The target was 1-deoxy-D-xylulose-5-phosphate reductoisomerase from Bacteroides pyogenes.

Target sequence: MNIEDHKKKKQIAILGSTGSIGTQALQVVEEHPDLYEVYALTANNRVESLIAQARKFQPEVVVIANEDKYAGLKEALNDMPVKVYAGMDALCQVVEAAPIDIVLTAMVGYAGLKPTMSAIRAGKAIALANKETLVVAGELVNELAQQYRTPILPSIRSIPPFSSVWSVSLEIR

Starting minibinder sequence: MDFLTAMRAMLKKIARKSPELRKTGETLLKQAEEYIEEYESKGNKKEVEEGMKDFEELFEVLKKRYEKLQQ

Backbone model:
Amino acid sequence: MNIEDHKKKKQIAILGSTGSIGTQALQVVEEHPDLYEVYALTANNRVESLIAQARKFQPEVVVIANEDKYAGLKEALNDMPVKVYAGMDALCQVVEAAPIDIVLTAMVGYAGLKPTMSAIRAGKAIALANKETLVVAGELVNELAQQYRTPILPSIRSIPPFSSVWSVSLEIR
Amino acid sequence: MDFLTAMRAMLKKIARKSPELRKTGETLLKQAEEYIEEYESKGNKKEVEEGMKDFEELFEVLKKRYEKLQQ
Repeated sequence: MNIEDHKKKKQIAILGSTGSIGTQALQVVEEHPDLYEVYALTANNRVESLIAQARKFQPEVVVIANEDKYAGLKEALNDMPVKVYAGMDALCQVVEAAPIDIVLTAMVGYAGLKPTMSAIRAGKAIALANKETLVVAGELVNELAQQYRTPILPSIRSIPPFSSVWSVSLEIR
Repeated sequence: MDFLTAMRAMLKKIARKSPELRKTGETLLKQAEEYIEEYESKGNKKEVEEGMKDFEELFEVLKKRYEKLQQ
């Protein structure tokens, strides 16, 4: 019965799932349901997009950073077994969840930095999608993660099949 | 001297001597300033202290990289 270990899907949390980078990451997940599963989806303000993503991907958790959007998000998803949280403290706590294997950082600026630091300190593998669209100083974040002995994916491109999505974005000039 | 004052002084030095670190340093400072101003205006002292620790860690990484470039 237990001769073969079951193949465990990588559990992914996406910081900024409703933006262009987060949406591209979800396309990769959708194309490879045998490899990846979405544990957490997050957005800053785009509550309607987050609702649509939650219905499609059925994550365990959704977080809306803008606390004013909590009530609408909670009501819209009350028919689903998804946990709904709001605020920066919730973002930081969700990325620490034990089931999560990889945190993809697709949020820009301050809103992405704090939960990324929490994920680093929790030892999660970090995927930085793009220096220009991510937390400040992605190279500094990578170096800090190494100091915490956090597994580092230098970019999402080092995770097949995510590499094909980001490669196309970089090749278009 | 407070943290932001130290960061500004070091950023001026970095920007003059290392163009490749200038954008990174200016972005880090701007985000730190915006974060601190936002949470101070709300009176949320605990959040300011915790966010400052995050920015301090990143600032130390930047400073060490700059120091290596000077060697």

All structures and binding outcomes described here were predicted by computation, and none was measured.

## Design 1: position 53

According to the prediction, changing K to Y at position 53 made the binder hold the target better than the starting design did. The lysine, in the binder's third helix, had no lasting contact with the target, whereas the tyrosine lay against the target's R121. An aromatic ring suits the flat, charged end of an arginine, which may explain the gain. This design became the baseline.

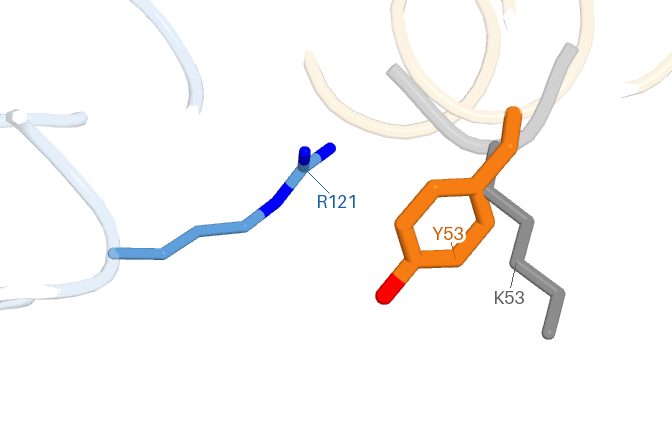
K to Y at position 53 is shown with target R121, with the old side chain in gray, the new one in orange and the target residue in blue. Only one of the repeated predictions is pictured each time, with dashes for its possible hydrogen bonds; only those that persist from model to model count as bonds in the text.

## Design 2: positions 24 and 53

The computed outcome for T to I at position 24 with Y to K at position 53 was a loss against the baseline. T24, in the binder's second helix, had touched the target's V136 and L140 and hydrogen-bonded to its E139. Isoleucine cannot make that side-chain bond, and the second change removed the ring beside target R121, so both may have contributed. The variant could not be placed reliably on the target and was set aside.

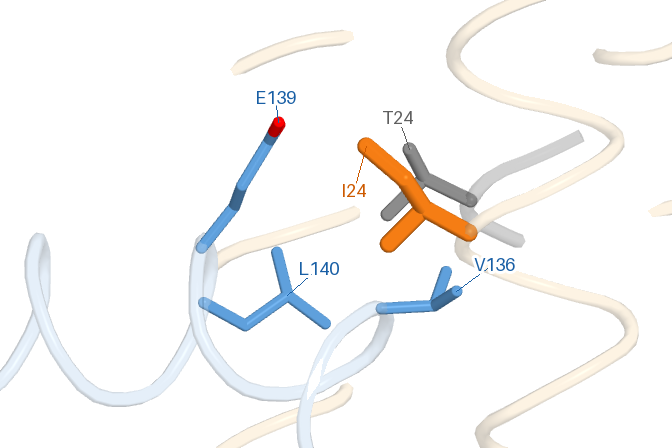
T to I at position 24 is shown with target V136, E139 and L140.

## Design 3: position 65

With R to S at position 65, modelled binding dropped below the baseline. From the third helix, the binder's arginine had formed salt bridges with the target's E139 and E143. The new contacts were uncertain, but a short, neutral serine probably left this acidic patch without a partner. The arginine was kept.

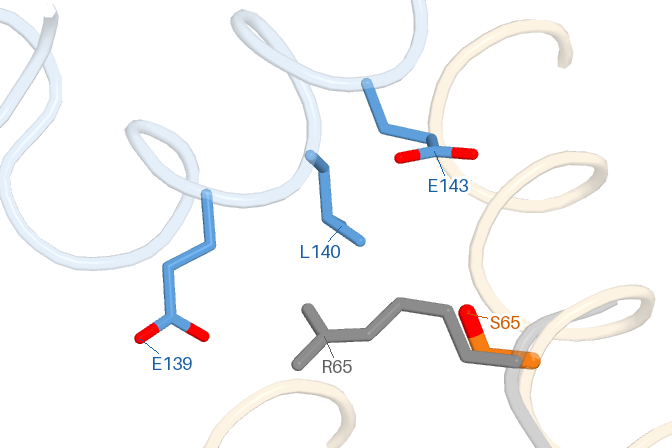
R to S at position 65 is shown with target E139, L140 and E143.

## Design 4: position 28

Changing L to I at position 28 was expected to lower affinity relative to the baseline. The leucine, in the binder's second helix, had rested against the target's L140. Isoleucine has the same size but branches closer to the backbone, so it may have fitted less well or strained the helix. No dependable complex emerged to settle the matter, and the leucine stayed.

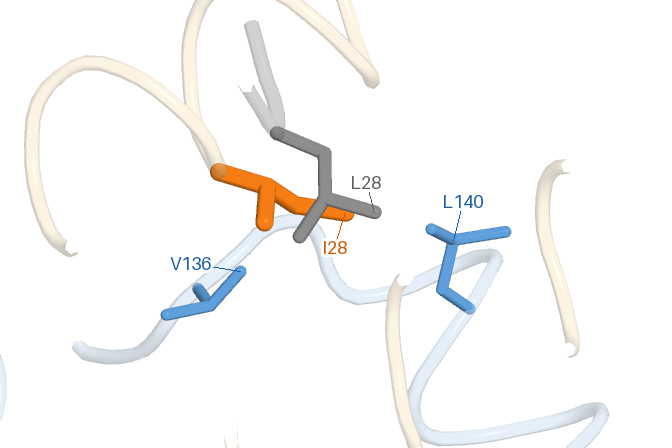
L to I at position 28 is shown with target V136 and L140.

## Design 5: positions 23 and 50

By the prediction, the variant with K to P at position 23 and E to W at position 50 bound far worse than the baseline. The binder's K23 had only grazed target V136, while its E50, in the third helix, had formed a salt bridge with target K114. Proline may have distorted the second helix, and tryptophan offered no charge to pair with the lysine. The binder's placement was uncertain, the two effects could not be separated, and neither change was kept.

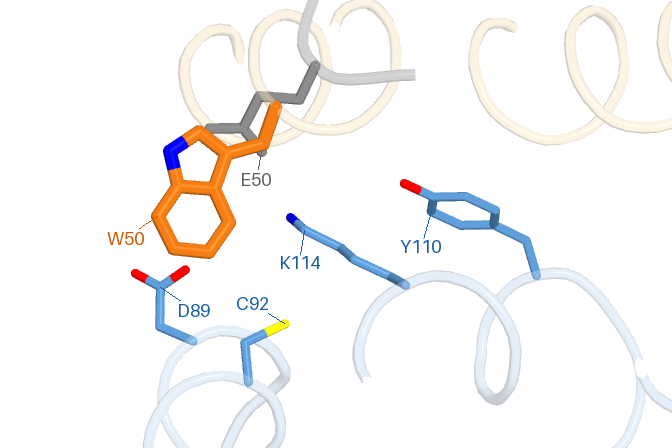
E to W at position 50 is shown with target D89, C92, Y110 and K114.

## Design 6: positions 31, 54 and 55

For Q to F at position 31, D to W at position 54 and F to A at position 55, the predicted result was a large loss against the baseline. In the binder's second helix, Q31 had brushed target V136 and A137. In its third, D54 had hydrogen-bonded to target Y110, touched M117 and formed a salt bridge with R121, while binder F55 had covered target Y110 and L113.

The changes removed a well-connected carboxylate and stripped the ring from the position next to it, plausibly spoiling polar and nonpolar recognition together. The new arrangement was unresolved, no single change could be blamed, and the baseline stood.

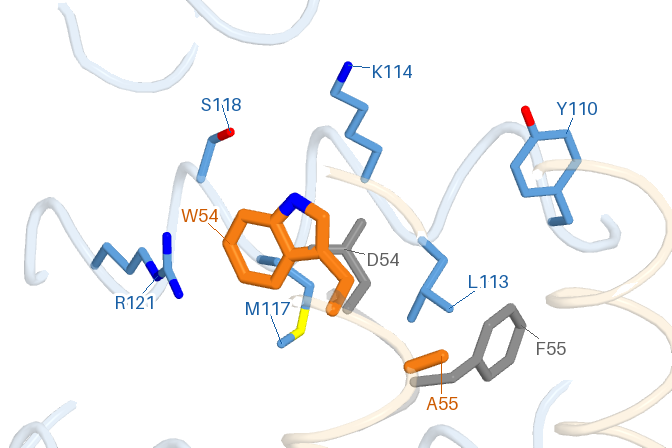
D to W at position 54 and F to A at position 55 are shown with target Y110, L113, K114, M117, S118 and R121.

## Design 7: position 57

With E to M at position 57, computed binding fell far below the baseline. This glutamate in the binder's third helix had formed a salt bridge with target R121, hydrogen-bonded to target Y148, and lain against both that ring and L144. Methionine offers nonpolar surface but cannot stand in for a carboxylate, which suggested that the polar contacts mattered here. The variant had no trustworthy placement and was dropped.

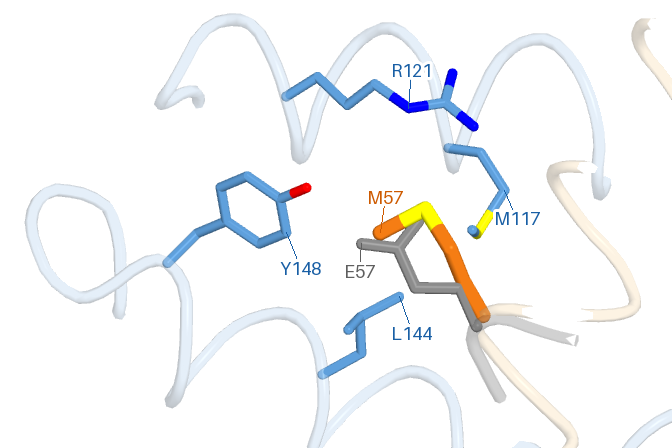
E to M at position 57 is shown with target M117, R121, L144 and Y148.

## Design 8: positions 61 and 65

Together, V to M at position 61 and R to L at position 65 were expected to weaken affinity greatly compared with the baseline. V61, in the binder's third helix, had nestled among the target's L140, E143 and L144, one turn from the arginine that paired with target E139 and E143. The new contacts could not be established, but crowding and the loss of positive charge were both possible causes. Neither change was carried forward.

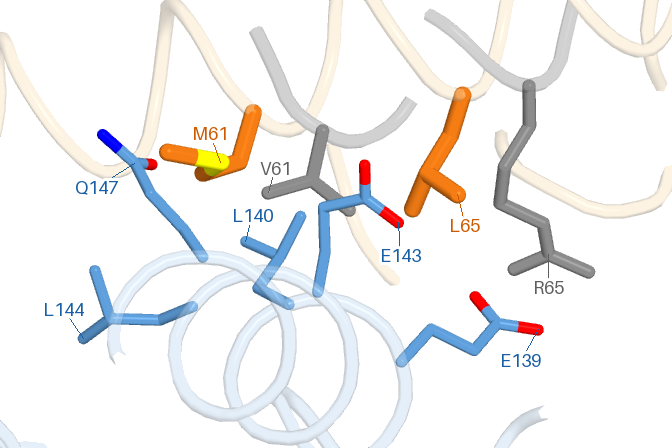
V to M at position 61 and R to L at position 65 are shown with target E139, L140, E143, L144 and Q147.

## Design 9: position 61

According to the prediction, V to M at position 61 alone gave far worse binding than the baseline. This change was therefore enough for a large loss even with the binder's R65 present. Although the complex was again uncertain, the space among target L140, E143 and L144 seemed to suit compact valine better than long, flexible methionine. The valine remained.

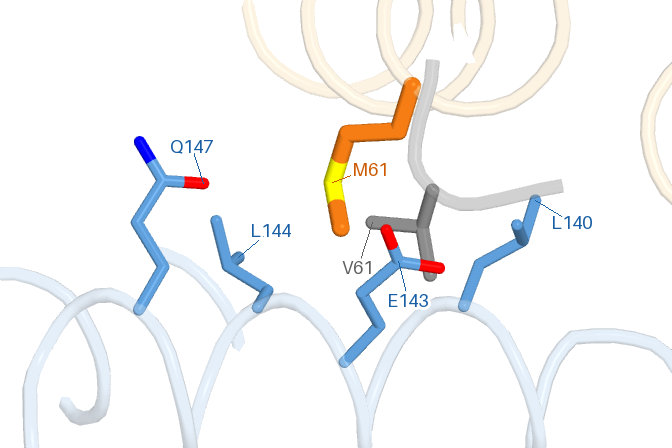
V to M at position 61 is shown with target L140, E143, L144 and Q147.

## Design 10: positions 25, 28 and 58

Against the baseline, the modelled outcome for G to S at position 25, L to V at position 28 and L to I at position 58 was a loss. In the binder's second helix, G25 had made no persistent target contact and L28 had met target L140. Binder L58, in the third helix, had sat on a hydrophobic patch formed by the target's L113, M117, L140 and V141.

Both leucines gave way to side chains that branch near the backbone, which may have loosened the packing. With three changes and no reliable complex, the cause stayed open, and none was retained.

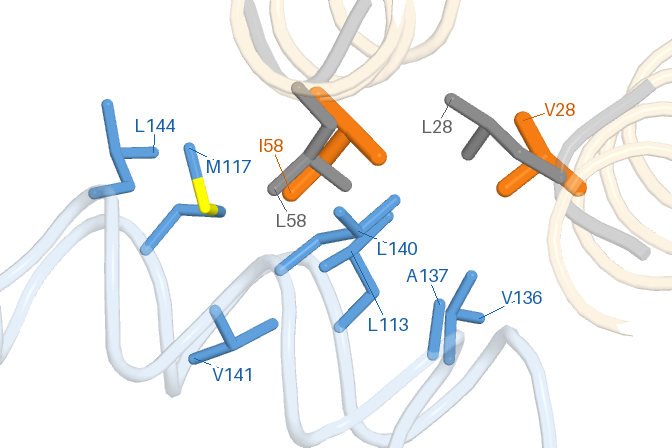
L to I at position 58 and L to V at position 28 are shown with target L113, M117, V136, A137, L140, V141 and L144.

## Design 11: position 28

When L to A at position 28 was tried, predicted binding declined from the baseline. The binder's position on the target was unclear, but alanine was probably too short to reach target L140 as leucine had. Together with the isoleucine and valine designs, this suggested that both size and shape mattered here. The leucine again stayed.

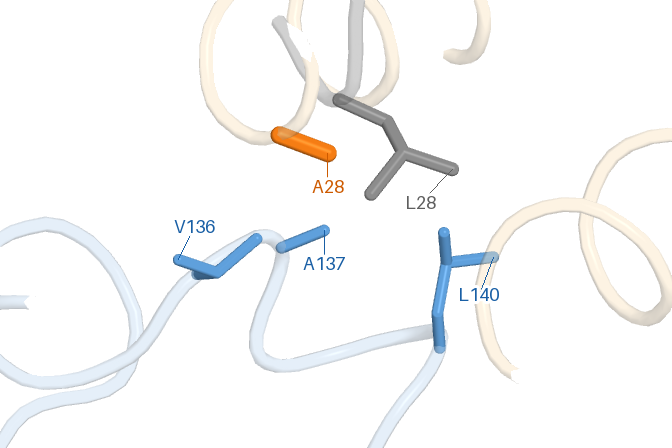
L to A at position 28 is shown with target V136, A137 and L140.

## Design 12: positions 51 and 55

Changing G to A at position 51 and F to Y at position 55 was expected to raise affinity above the baseline. Both sites lay in the binder's third helix. Where glycine had only skimmed the target's Y110, alanine pressed against it and hydrogen-bonded to it through the backbone. The new tyrosine kept phenylalanine's contacts with target Y110 and L113.

Elsewhere, binder Q31 met target G109, binder K46 formed a salt bridge with target D89, and binder E50 gained a backbone hydrogen bond to target Y110. Binder E47 lost its salt bridge with target K114. A closer fit around target Y110, perhaps aided by alanine's preference for helices, could explain the gain, though neither change was tested alone. This became the baseline.

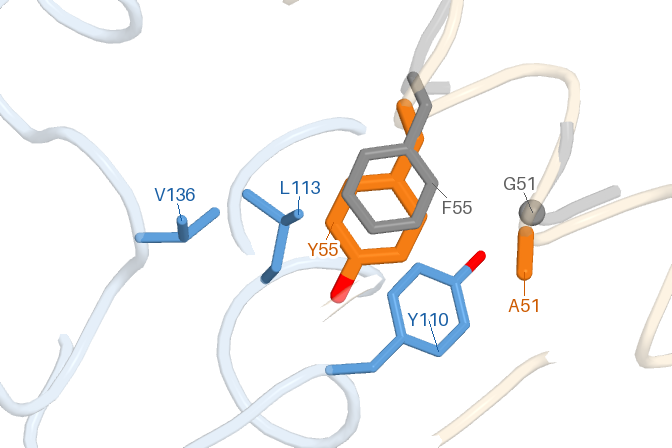
F to Y at position 55 and G to A at position 51 are shown with target Y110, L113 and V136.

## Design 13: position 68

In the prediction, the variant with K to R at position 68 bound about as well as the baseline. The lysine, late in the binder's third helix, had no regular partner on the target, while the arginine formed a salt bridge with target E143. That pairing brought no evident benefit, perhaps because water competes well for charges at the rim of an interface. The change was not kept.

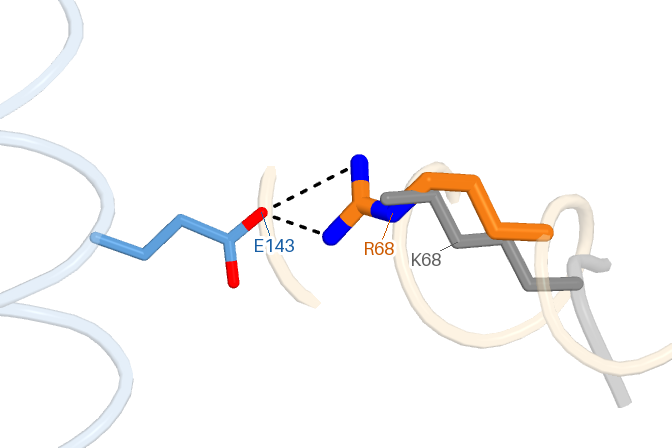
K to R at position 68 is shown with target E143.

## Design 14: positions 50, 54 and 64

The computed result for E to D at position 50, D to N at position 54 and K to L at position 64 was a loss relative to the baseline. All three lay in the third helix. Binder D50 kept the salt bridge with target K114 and avoided the like charge of target D89, but lost the backbone hydrogen bond to target Y110. Binder E47 regained its bridge with target K114, and position 64 had only glancing contact with target Q147 before and after.

Binder N54 still hydrogen-bonded to target Y110 and touched M117, but no longer packed against the tyrosine, and a hydrogen bond replaced the salt bridge with target R121. Losing that charge pair was a plausible cause, although it was not isolated. The baseline stood.

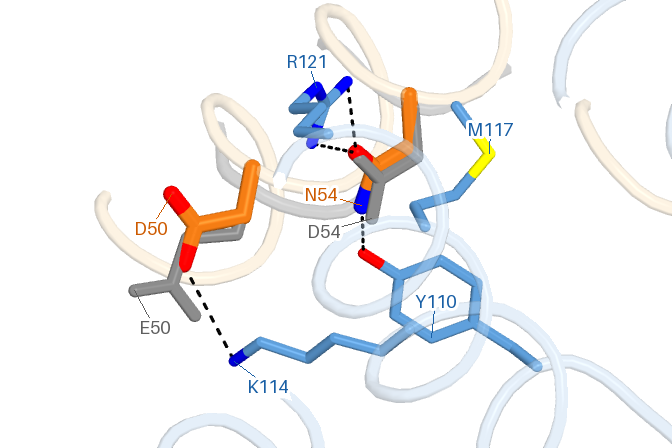
D to N at position 54 and E to D at position 50 are shown with target Y110, K114, M117 and R121.

## Design 15: positions 35, 50 and 65

With Y to T at position 35, E to D at position 50 and R to K at position 65, modelled binding rose above the baseline. In the binder's second helix, the smaller T35 still touched target Y110, and binder Y39 now joined it there. Binder D50 again avoided target D89 and paired with K114, this time keeping the backbone hydrogen bond to Y110. Binder K65 lay against target E143 and formed a salt bridge with it, whereas the baseline's arginine had paired with E139.

Reduced repulsion and fuller packing around target Y110 may both have helped, but no single change could be credited. All three were kept.

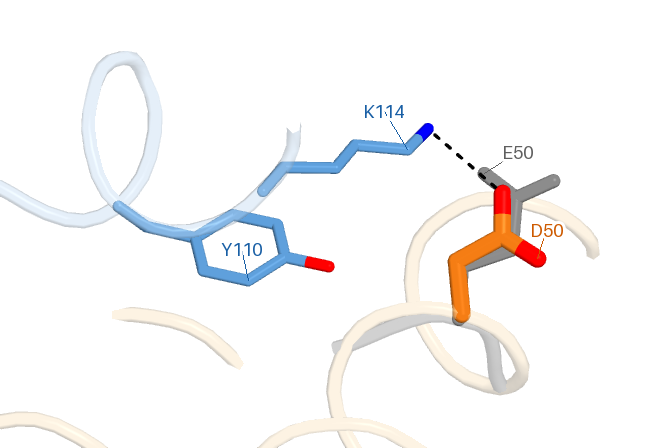
E to D at position 50 is shown with target Y110 and K114.

## What the predictions favored

Design 15 was the best overall and was predicted to bind far better than the start. It carried Y to T at position 35, E to D at 50, G to A at 51, K to Y at 53, F to Y at 55 and R to K at 65.

Final sequence: MDFLTAMRAMLKKIARKSPELRKTGETLLKQAEETIEEYESKGNKKEVEDAMYDYEELFEVLKKKYEKLQQ

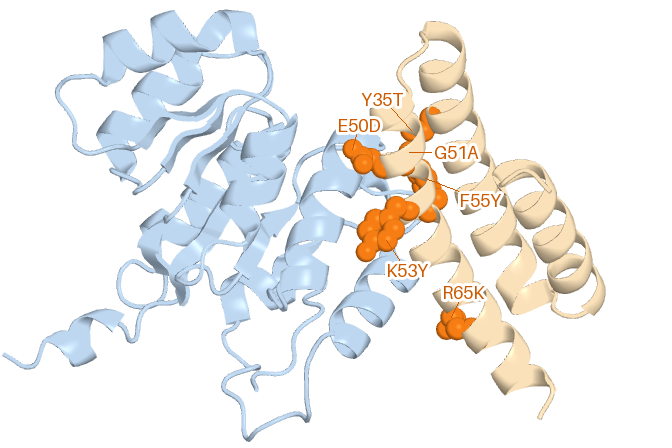
The whole final complex is shown with the target in pale blue, the binder in pale orange and the side chains that differ from the start as orange spheres.

The binder's third helix carried most of the interface. The predictions favored leucine at position 58 and compact valine at 61 against the target's hydrophobic surface around L140, supported by binder L62, with leucine also preferred at 28. Around target Y110 they favored close packing, supplied by a small alanine at binder position 51, aromatic rings at 39 and 55, and threonine at 35.

Beside these nonpolar contacts, they favored matched charges: an acid at binder position 50 for target K114, acids at 54 and 57 with a tyrosine at 53 for target R121, and a base at 65 for target E139 or E143. An extra salt bridge from position 68 made little predicted difference.

The clearest changes to avoid were methionine at binder positions 57 or 61, isoleucine or alanine at 28, and serine at 65, each of which lowered predicted binding alone. Isoleucine at 24 or 58, proline at 23, tryptophan at 50, a neutral residue at 54 and alanine at 55 were also suspect, though each was tried only alongside other changes.